# Side-chain changes in a nanobody directed at a DNA ligase

The target was a DNA ligase, an enzyme that seals breaks in DNA, and the sequence used may represent one domain of it. The site comprised a face of beta strands and the loops beside them.

Target sequence: MLKEYKTKRDFKKTSEPAGSSRKRSSAQPMFVVQEHHSSHLHYDVRLEIDGVLASWAVPKGPPLDPADKRLAVKTEDHPMEYGTFEGEIPKGEYGGGTVSMWDKGTYENSKLKKDGILMSMKSAVKAGHIEIIFFGKKLKGKYAFIRTAFSGEKKNWLMIKMKIT

Starting nanobody (VHH) sequence: QVQLQESGGGLVQAGGSLRLSCAASGTSFDIIDMGWYRQAPGKERELVAGIFDEERTKYADSVKGRFTISRDNAKNTVYLQMNSLKPEDTAVYYCAVQTITDGRGLTLKLYWGQGTQVTVSS

A model of the two together, with the target as the first chain:
Amino acid sequence: MLKEYKTKRDFKKTSEPAGSSRKRSSAQPMFVVQEHHSSHLHYDVRLEIDGVLASWAVPKGPPLDPADKRLAVKTEDHPMEYGTFEGEIPKGEYGGGTVSMWDKGTYENSKLKKDGILMSMKSAVKAGHIEIIFFGKKLKGKYAFIRTAFSGEKKNWLMIKMKIT
Amino acid sequence: QVQLQESGGGLVQAGGSLRLSCAASGTSFDIIDMGWYRQAPGKERELVAGIFDEERTKYADSVKGRFTISRDNAKNTVYLQMNSLKPEDTAVYYCAVQTITDGRGLTLKLYWGQGTQVTVSS
């Protein structure tokens, strides 16, 4: 679950947590949105799923308006300890720049299978269609993450604020 | 429904240039991705270039540095500038557009143009 995270980093040169993969169950899974200031400003949206932070880079930031469909590029899972990380990653290292907190809170899974039974978050990520309700300071209400397959790029998703019904 | 109209193909000598365009028209749709695929005789259709927005592009390795994709969102049009053309670029070029519907049951749909022939003579 954290192989790619650890492979991309030299923990002798960065203050990022090394972390460990531990499965845990939570009735109120966490989310965080971190602002990453490098050569290109972007936002990292992270959802707690099965003891790790499933992660997307969102260059223009999470949408606050249903009209805005934002590109979200799936990145490696992060350790749960990363959910409170703020600081500098040295220039020259993977992901160099500063990281600060933009939003945090909990979320509720709302993705249903065709039979009306709740689809697990793990299965929703694998299927490429997540629906959740955010309980954050900035992110509130129902959102979808939908994977696109255009151009053969399997890491591209859309982050969408869903309209109120 | 979305309809795609391609233009700009034709015959050109090696080293020359062509510009393809593809306009999307139709009723209510949000365009997400646009791009170009090509299919040479006896080969599978392959991605040439894709564009999500003006900042996110992808190119086949064989065309990097020679081809440039761009889009005009006001006209719902995607362009492919093809420079330094080679005989191996000869193919039918297809415009492709991915859309999303709004509301309940968010659905991605992929539309294809009819194709435009590009022939590069040696």
């Amino acid at each position: 679950m954290l192989k790619e995270y650890k492979t991309k980093r030299d923990f002798k040169k960065t203050s990022e947590p090394a972390g460990s993969s531990r499965k845990r169950s939570s009735a109120q899974p966490m989310f965080v949105v971190q602002e990453h200031h490098s050569s290109h400003l972007h936002y990292d949206v992270r959802l707690e799923i099965d003891g790790v932070l499933a992660s997307w880079a969102v260059p223009k930031g999470p949408p606050l308006d249903p009209a805005d469909k934002r590109l979200a590029v799936k990145t490696e899972d992060h350790p749960m300890e990363y959910g409170t990380f703020e600081g500098e990653i040295p220039k020259g290292e993977y992901g160099g720049g500063t990281v600060s907190m933009w939003d945090k809170g909990t979320y509720e899974n709302s993705k249903l299978k065709k039979d009306g039974i709740l689809m697990s978050m793990k299965s929703a990520v694998k299927a490429g269609h997540i629906e959740i309700i955010f309980f954050g300071k900035k992110l509130k209400g129902k959102y979808a993450f939908i994977r696109t397959a255009f151009s053969g790029e399997k890491k591209n998703w859309l982050m969408i604020k869903m309209k109120i019904t | 429904q979305v309809q795609l109209q391609e233009s700009g193909g034709g015959l050109v000598q090696a080293g020359g240039s062509l510009r393809l365009s593809c306009a999307a028209s139709g009723t209510s749709f949000d365009i997400i991705d646009m791009g170009w695929y090509r299919q040479a005789p006896g080969k599978e259709r392959e991605l040439v270039a894709g564009i999500f927005d003006e900042e996110r592009t992808k190119y086949a390795d064989s065309v990097k540095g020679r081809f440039t994709i761009s889009r005009d969102n006001a006209k719902n049009t995607v362009y492919l500038q093809m420079n330094s053309l080679k005989p191996e670029d000869t193919a039918v070029y297809y415009c492709a557009v991915q859309t999303i519907t709004d509301g309940r049951g968010l659905t991605l749909k992929l539309y294809w143009g009819q194709g435009t022939q590009v022939t590069v003579s040696s």

Residues were numbered sequentially along each chain, not by an antibody scheme. Every structure and outcome here reflects a computed view of the interface, and none was measured in a laboratory.

In the starting model, nanobody Ile32, Phe52, Leu106 and Leu108 covered a hydrophobic patch formed by target Leu71, Ile146, Leu158 and Ile160. Nanobody Asp33, Ala96, Gln98 and Leu110 surrounded Phe150, on a target loop. Salt bridges joined nanobody Asp30, Asp53, Lys58 and Asp102 to target Lys69, Lys60, Glu153 and Lys163, respectively. Each mutant was built from the best design so far, the incumbent, and compared with it.

## The strand face and the Phe150 loop

Changing Asp30 to Tyr in CDR1 and Leu108 to Tyr in CDR3 made predicted binding much weaker. Tyr30 still lay against target Lys69 but could not keep the salt bridge. Tyr108 retained target Ile146 and exchanged Thr148 for His129, while nanobody Ile32, Leu47 and Asp53 lost contacts. The missing charge or the added bulk could have been responsible, and neither change was kept.

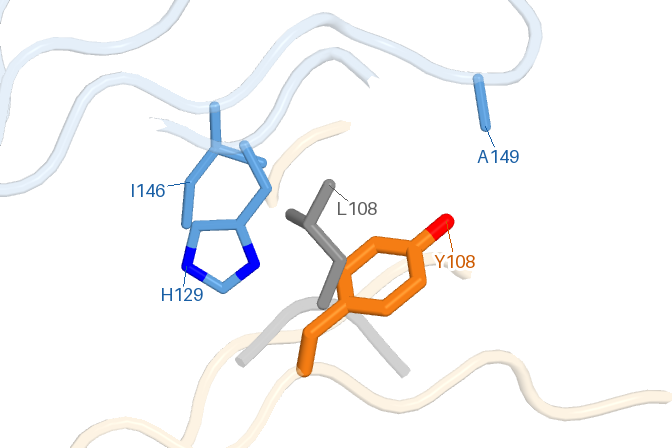
Leu108 to Tyr, with the old binder laid onto the new pose, showing the old side chain in gray, the new one in orange and target His129, Ile146 and Ala149 in blue. In every panel, a dashed line is a polar contact in that particular model; the description keeps to bonds found in a majority of the models.

With Asp33 to Gly in CDR1 and Ile100 to Thr in CDR3, the modelled interaction got weaker. Asp33 had rested against target Phe150 and Ile100 against target Lys69, but the smaller replacements only grazed these partners. Nanobody Phe52 shifted from target Leu158 to Phe150, which nanobody Ala96 no longer reached. Looser packing was a plausible cause, and the mutant was discarded.

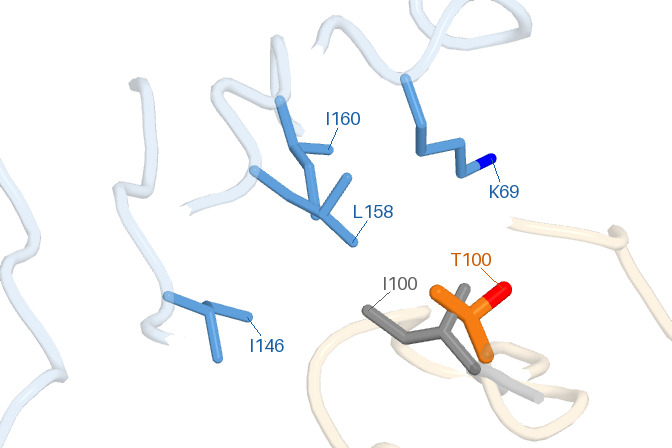
Ile100 to Thr, with target Lys69, Ile146, Leu158 and Ile160.

The CDR3 changes Ala96 to Leu and Leu106 to Met were together predicted to be harmless but offered no advantage. Leu96 stayed against target Phe150. Met106 kept target Ile146, traded Ile160 for Met162 and hydrogen-bonded through its backbone to Glu131. The salt bridges of nanobody Asp53 and Lys58 disappeared, so gains and losses may have cancelled. The starting design remained the incumbent.

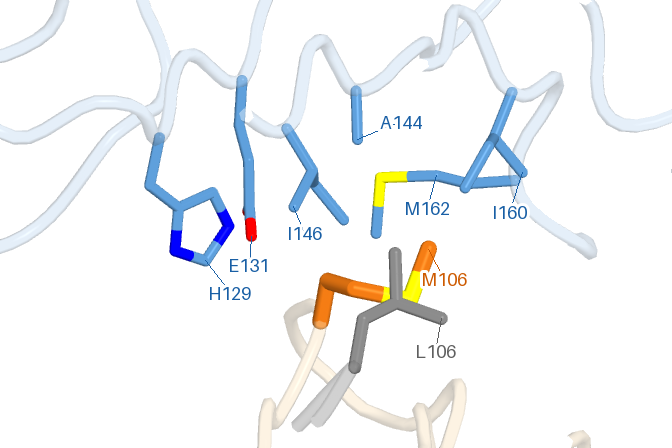
Leu106 to Met, with target Glu131, Ile146, Ile160 and Met162 among the residues drawn.

Asp102 to Gly and Leu108 to Phe, both in CDR3, were predicted to destabilize the complex greatly. In the incumbent, Asp102 had paired with target Lys163, and Leu108 had touched target Ile146 and Thr148. The mutant could not be placed reliably on the target and was dropped. An aromatic ring at position 108 had again accompanied a large loss, suggesting limited room, although glycine might also have loosened the loop.

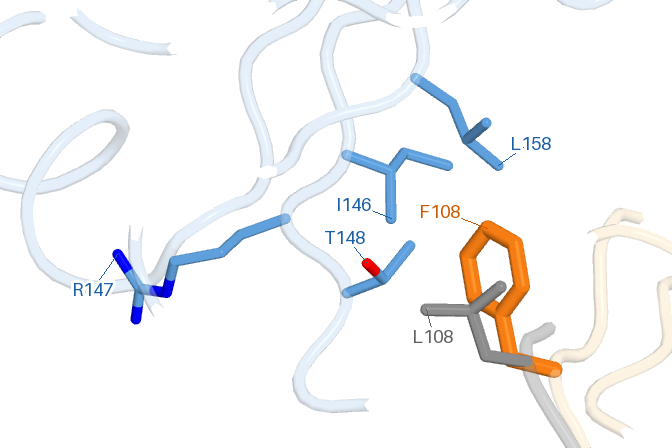
Leu108 to Phe, with the mutant laid onto the earlier design's pose beside target Ile146, Arg147, Thr148 and Leu158.

Asp33 to Arg, alone in CDR1, left predicted binding about the same and was not adopted. Arginine met target Phe150 as aspartate had, and nanobody Asp102 gained a salt bridge to target Lys69. Tolerance of this charge reversal implied that position 33 did not need an acid.

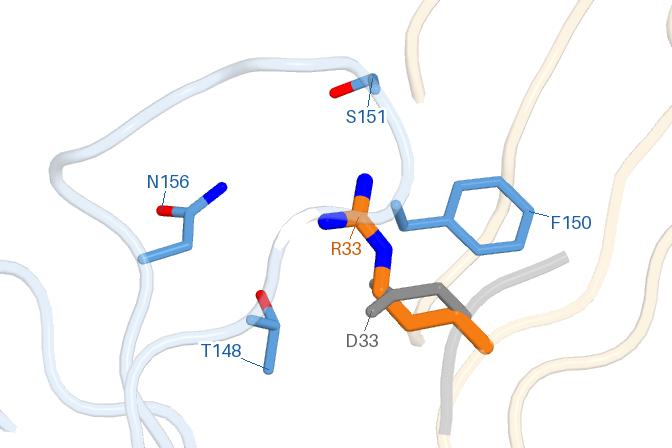
Asp33 to Arg, with target Thr148, Phe150, Ser151 and Asn156.

When Gly50 to Lys in CDR2 was combined with Ile100 to Val in CDR3, the modelled interaction got much weaker. Gly50 had been just within reach of target Phe150, and Ile100 had leaned on target Lys69. The mutant's placement was too uncertain for new contacts to be read. A long, charged side chain may have crowded the Phe150 loop, but the shortening at position 100 could not be excluded as a cause. Both changes were set aside.

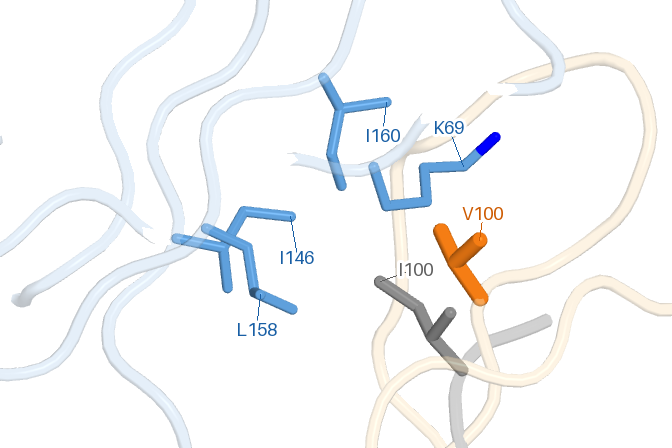
Ile100 to Val, with target Lys69, Ile146, Leu158 and Ile160.

The single CDR3 change Gln98 to Ile was predicted to be harmful and was not kept. Both side chains contacted target Phe150, so the local contacts did not explain the result. Nanobody Asp53 and Lys58 lost their salt bridges, but that had happened before without net cost. The polar amide may have suited the backbone of the target loop better than a branched hydrocarbon did.

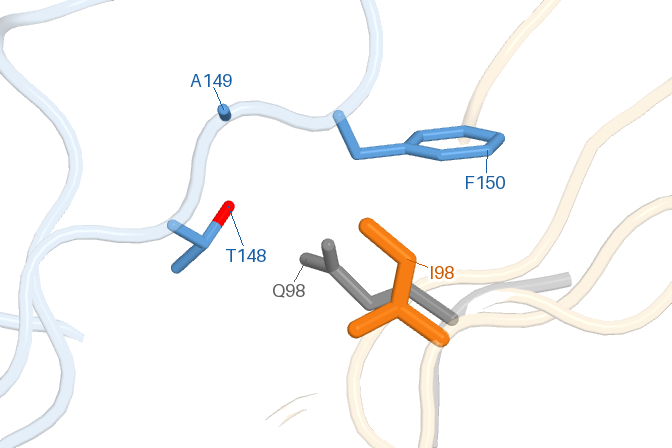
Gln98 to Ile, with target Thr148, Ala149 and Phe150.

## CDR2 and the edges of the site

Predicted binding was weaker after Asp53 to Gly and Lys58 to Ile in CDR2. The salt bridges to target Lys60 and Glu153 were removed, leaving Gly53 without a lasting partner and Ile58 only brushing target Ser151. Nanobody Arg56 gained a hydrogen bond to target Asn156, while nanobody Leu108 left target Thr148. Giving up polar contacts with little in return may have caused the loss, and the incumbent stood.

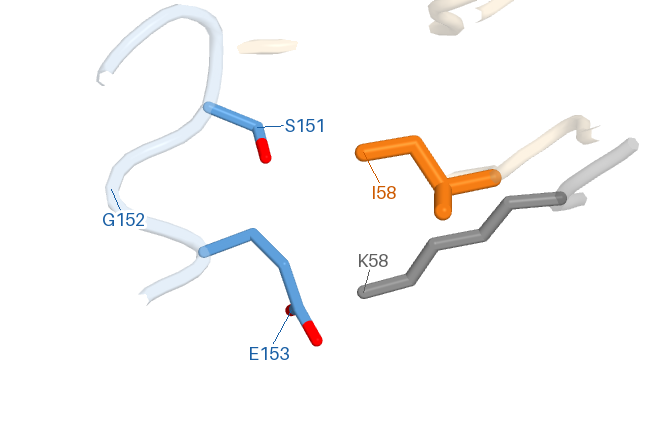
Lys58 to Ile, with target Ser151, Gly152 and Glu153.

Phe52 to Leu in CDR2 was predicted to stabilize the complex, and this mutant became the incumbent. Phenylalanine had spanned target Leu71 and Leu158, whereas leucine contacted Thr148 and Leu158. Nanobody Asp33 now reached target Thr148 and Ala149 and hydrogen-bonded to the Ala149 backbone. The smaller hydrophobic side chain probably let the nanobody settle closer to this loop, outweighing losses that included the salt bridge from nanobody Asp53.

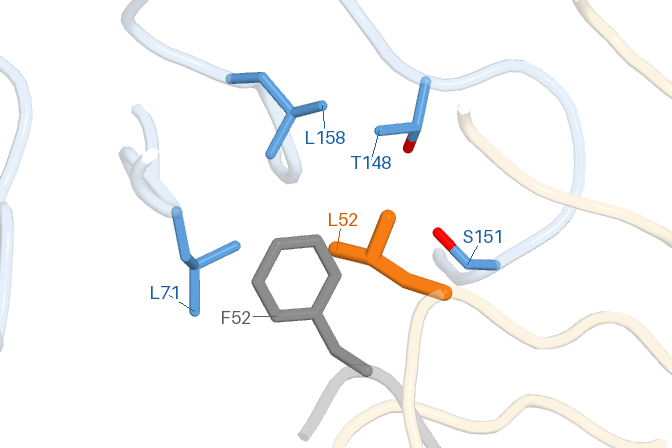
Phe52 to Leu, with target Leu71, Thr148, Ser151 and Leu158.

The modelled interaction got stronger with Lys58 to Asn in CDR2 and Asp102 to Gln in CDR3, and both were carried forward. In the incumbent, Lys58 had simply rested on target Ser151. Asn58 kept that contact and added hydrogen bonds to the backbone of target Phe150 and Ser151. Gln102 preserved the hydrogen bond that Asp102 had by then formed with the target Lys163 backbone, and also lay along Met162 and Lys163. Amides can both donate and accept hydrogen bonds, which may have suited these loops, although the separate contributions were unknown.

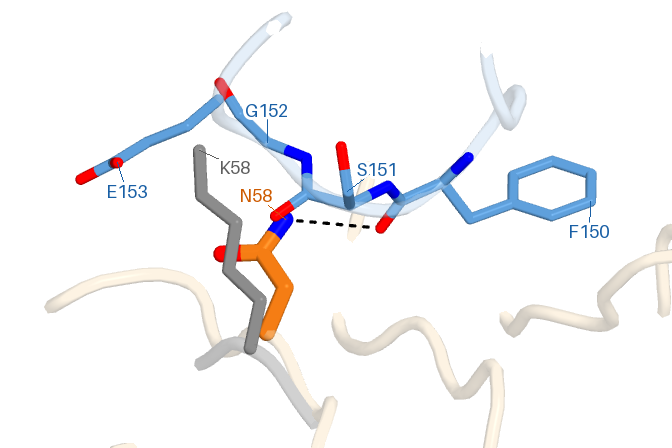
Lys58 to Asn, with target Phe150, Ser151, Gly152 and Glu153.

Gly103 to Phe in CDR3 made no clear difference to predicted binding and was not retained. Glycine had skimmed target Thr165, but the ring found no consistent partner. Backbone hydrogen bonds from nanobody Arg104 and Leu106 to target Lys142 and Glu131 were lost, as was the contact of nanobody Leu52 with target Leu158. The contacts did not explain why these losses cost so little.

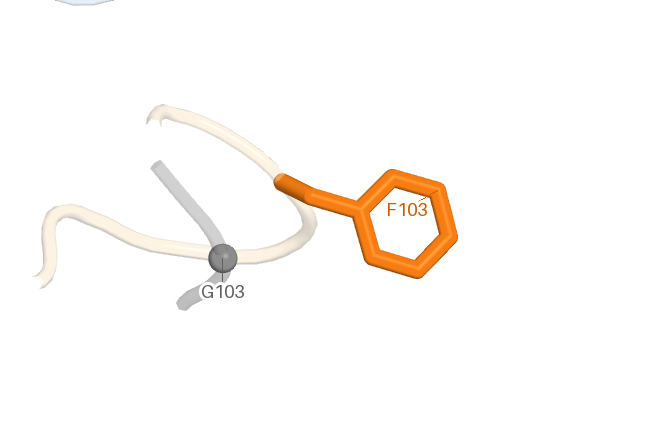
Gly103 to Phe, with no target residue near enough to be drawn.

## CDR1 and the target segment from Ile146 to Ser151

Asp33 to Asn and Gly35 to Glu, both in CDR1, were predicted to be harmful and were discarded. In the incumbent, Asp33 had fitted against target Thr148, Ala149 and Phe150, with hydrogen bonds to the loop backbone. Asn33 and Glu35 made only glancing contact with that loop. Target Phe150 left nanobody Tyr37 for Leu52, Arg56 and Asn58, and Asn58 lost its hydrogen bonds. Because position 33 had tolerated arginine, displacement of the loop by the added glutamate was a reasonable but untested explanation.

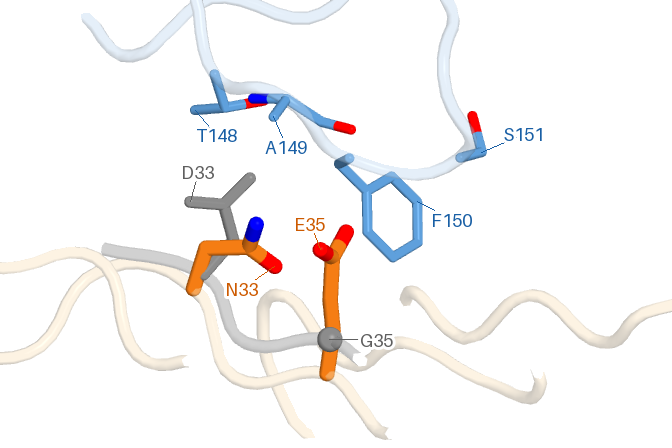
Asp33 to Asn and Gly35 to Glu, with target Thr148, Ala149, Phe150 and Ser151.

Pairing Asp33 to Thr in CDR1 with Leu108 to Val in CDR3 made predicted binding stronger and gave a new incumbent. Thr33 stayed against target Thr148 and Phe150 without the hydrogen bonds that aspartate had made. Nanobody Gln98 instead bonded to the target Ala149 backbone and touched Thr148. Val108 kept target Ile146 but gave up His129, and nanobody Leu52 and Asn58 also lost some contact. The compact, branched side chains may have helped Gln98 approach the loop, but neither change could be credited alone.

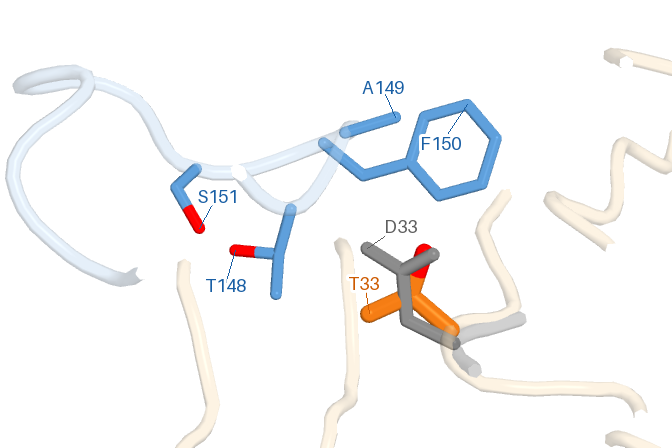
Asp33 to Thr, with target Thr148, Ala149, Phe150 and Ser151.

## The Lys69 and Leu71 flank and the periphery

With Asp53 to Val and Arg56 to Ser in CDR2, the modelled interaction was essentially unchanged. Asp53 had no regular partner in the incumbent, whereas Val53 reached target Lys69. Ser56 retained little of the contact between arginine and target Leu71. Lys69 also gained nanobody Ile32 as a neighbour but lost its salt bridge with nanobody Asp30. These exchanges appeared to balance, and the incumbent was kept.

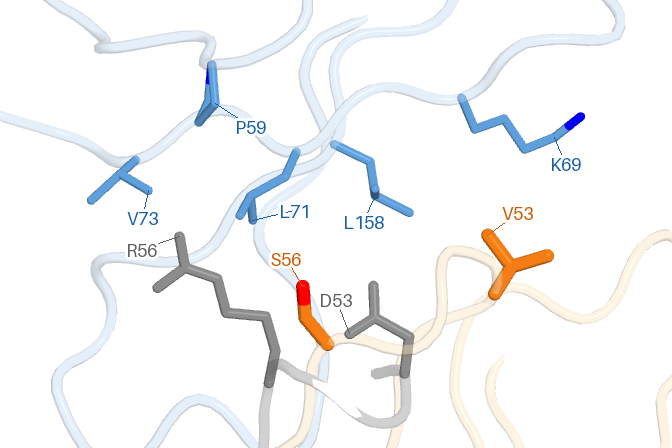
Arg56 to Ser and Asp53 to Val, with target Pro59, Lys69, Leu71, Val73 and Leu158.

Lys109 to Arg in CDR3 was predicted to be harmless, without benefit, and was not adopted. Neither side chain engaged the target persistently, as would be expected for a position facing away from the interface.

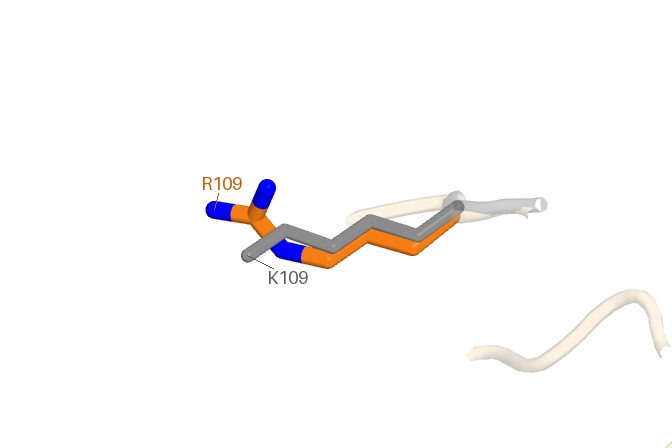
Lys109 to Arg, with no target residue close enough to appear.

Thr33 to Ala in CDR1 with Asp53 to Val in CDR2 left predicted binding much as it was, so neither was carried forward. Ala33 held on to target Phe150 but lost Thr148, which nanobody Leu52 picked up. Val53 this time lay against target Leu71 and Leu158, while nanobody Gln98 lost a hydrogen bond to the target Arg147 backbone. New hydrophobic contact may have offset the losses.

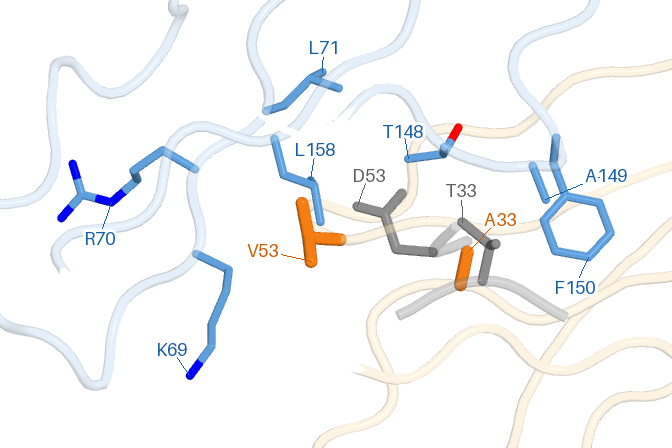
Thr33 to Ala and Asp53 to Val, with target Leu71, Thr148, Phe150 and Leu158 among the residues drawn.

## The interface as a whole

The best design carried Asp33 to Thr, Phe52 to Leu, Lys58 to Asn, Asp102 to Gln and Leu108 to Val. Its predicted binding was much stronger than that of the starting nanobody, and its interface was modelled with confidence.

Final nanobody sequence: QVQLQESGGGLVQAGGSLRLSCAASGTSFDIITMGWYRQAPGKERELVAGILDEERTNYADSVKGRFTISRDNAKNTVYLQMNSLKPEDTAVYYCAVQTITQGRGLTVKLYWGQGTQVTVSS

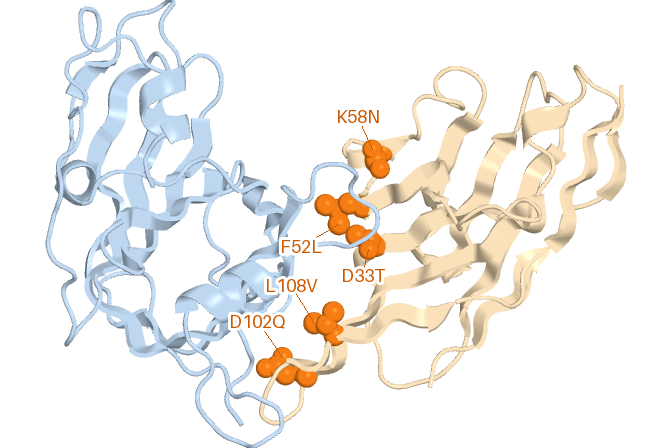
The final complex, with the target in pale blue, the nanobody in pale orange and the side chains that differ from the start as orange spheres.

The predictions favored a binder that enclosed target Phe150, here with Thr33, Tyr37, Leu47, Ala96 and Leu110. They also favored neutral amides at binder positions 58, 98 and 102, which hydrogen-bonded to the target backbone around Phe150 and at Lys163. On the strand face, modest aliphatic side chains fared best: binder Ile32 and Leu52 against target Leu158, and binder Leu106 and Val108 against target Ile146. Of the adopted changes, only Phe52 to Leu was tested alone. Binder Asp30 and Ile100 held target Lys69, whereas the starting salt bridges from positions 53, 58 and 102 were dispensable, and position 33 accepted varied side chains that stayed against Phe150.

The predictions argued against isoleucine at binder position 98. With less certainty, because the changes came in pairs, they also disfavored aromatic rings at 30 and 108, shorter side chains at 100, and long charged residues in place of Gly35 or Gly50 beside the target's Phe150 loop.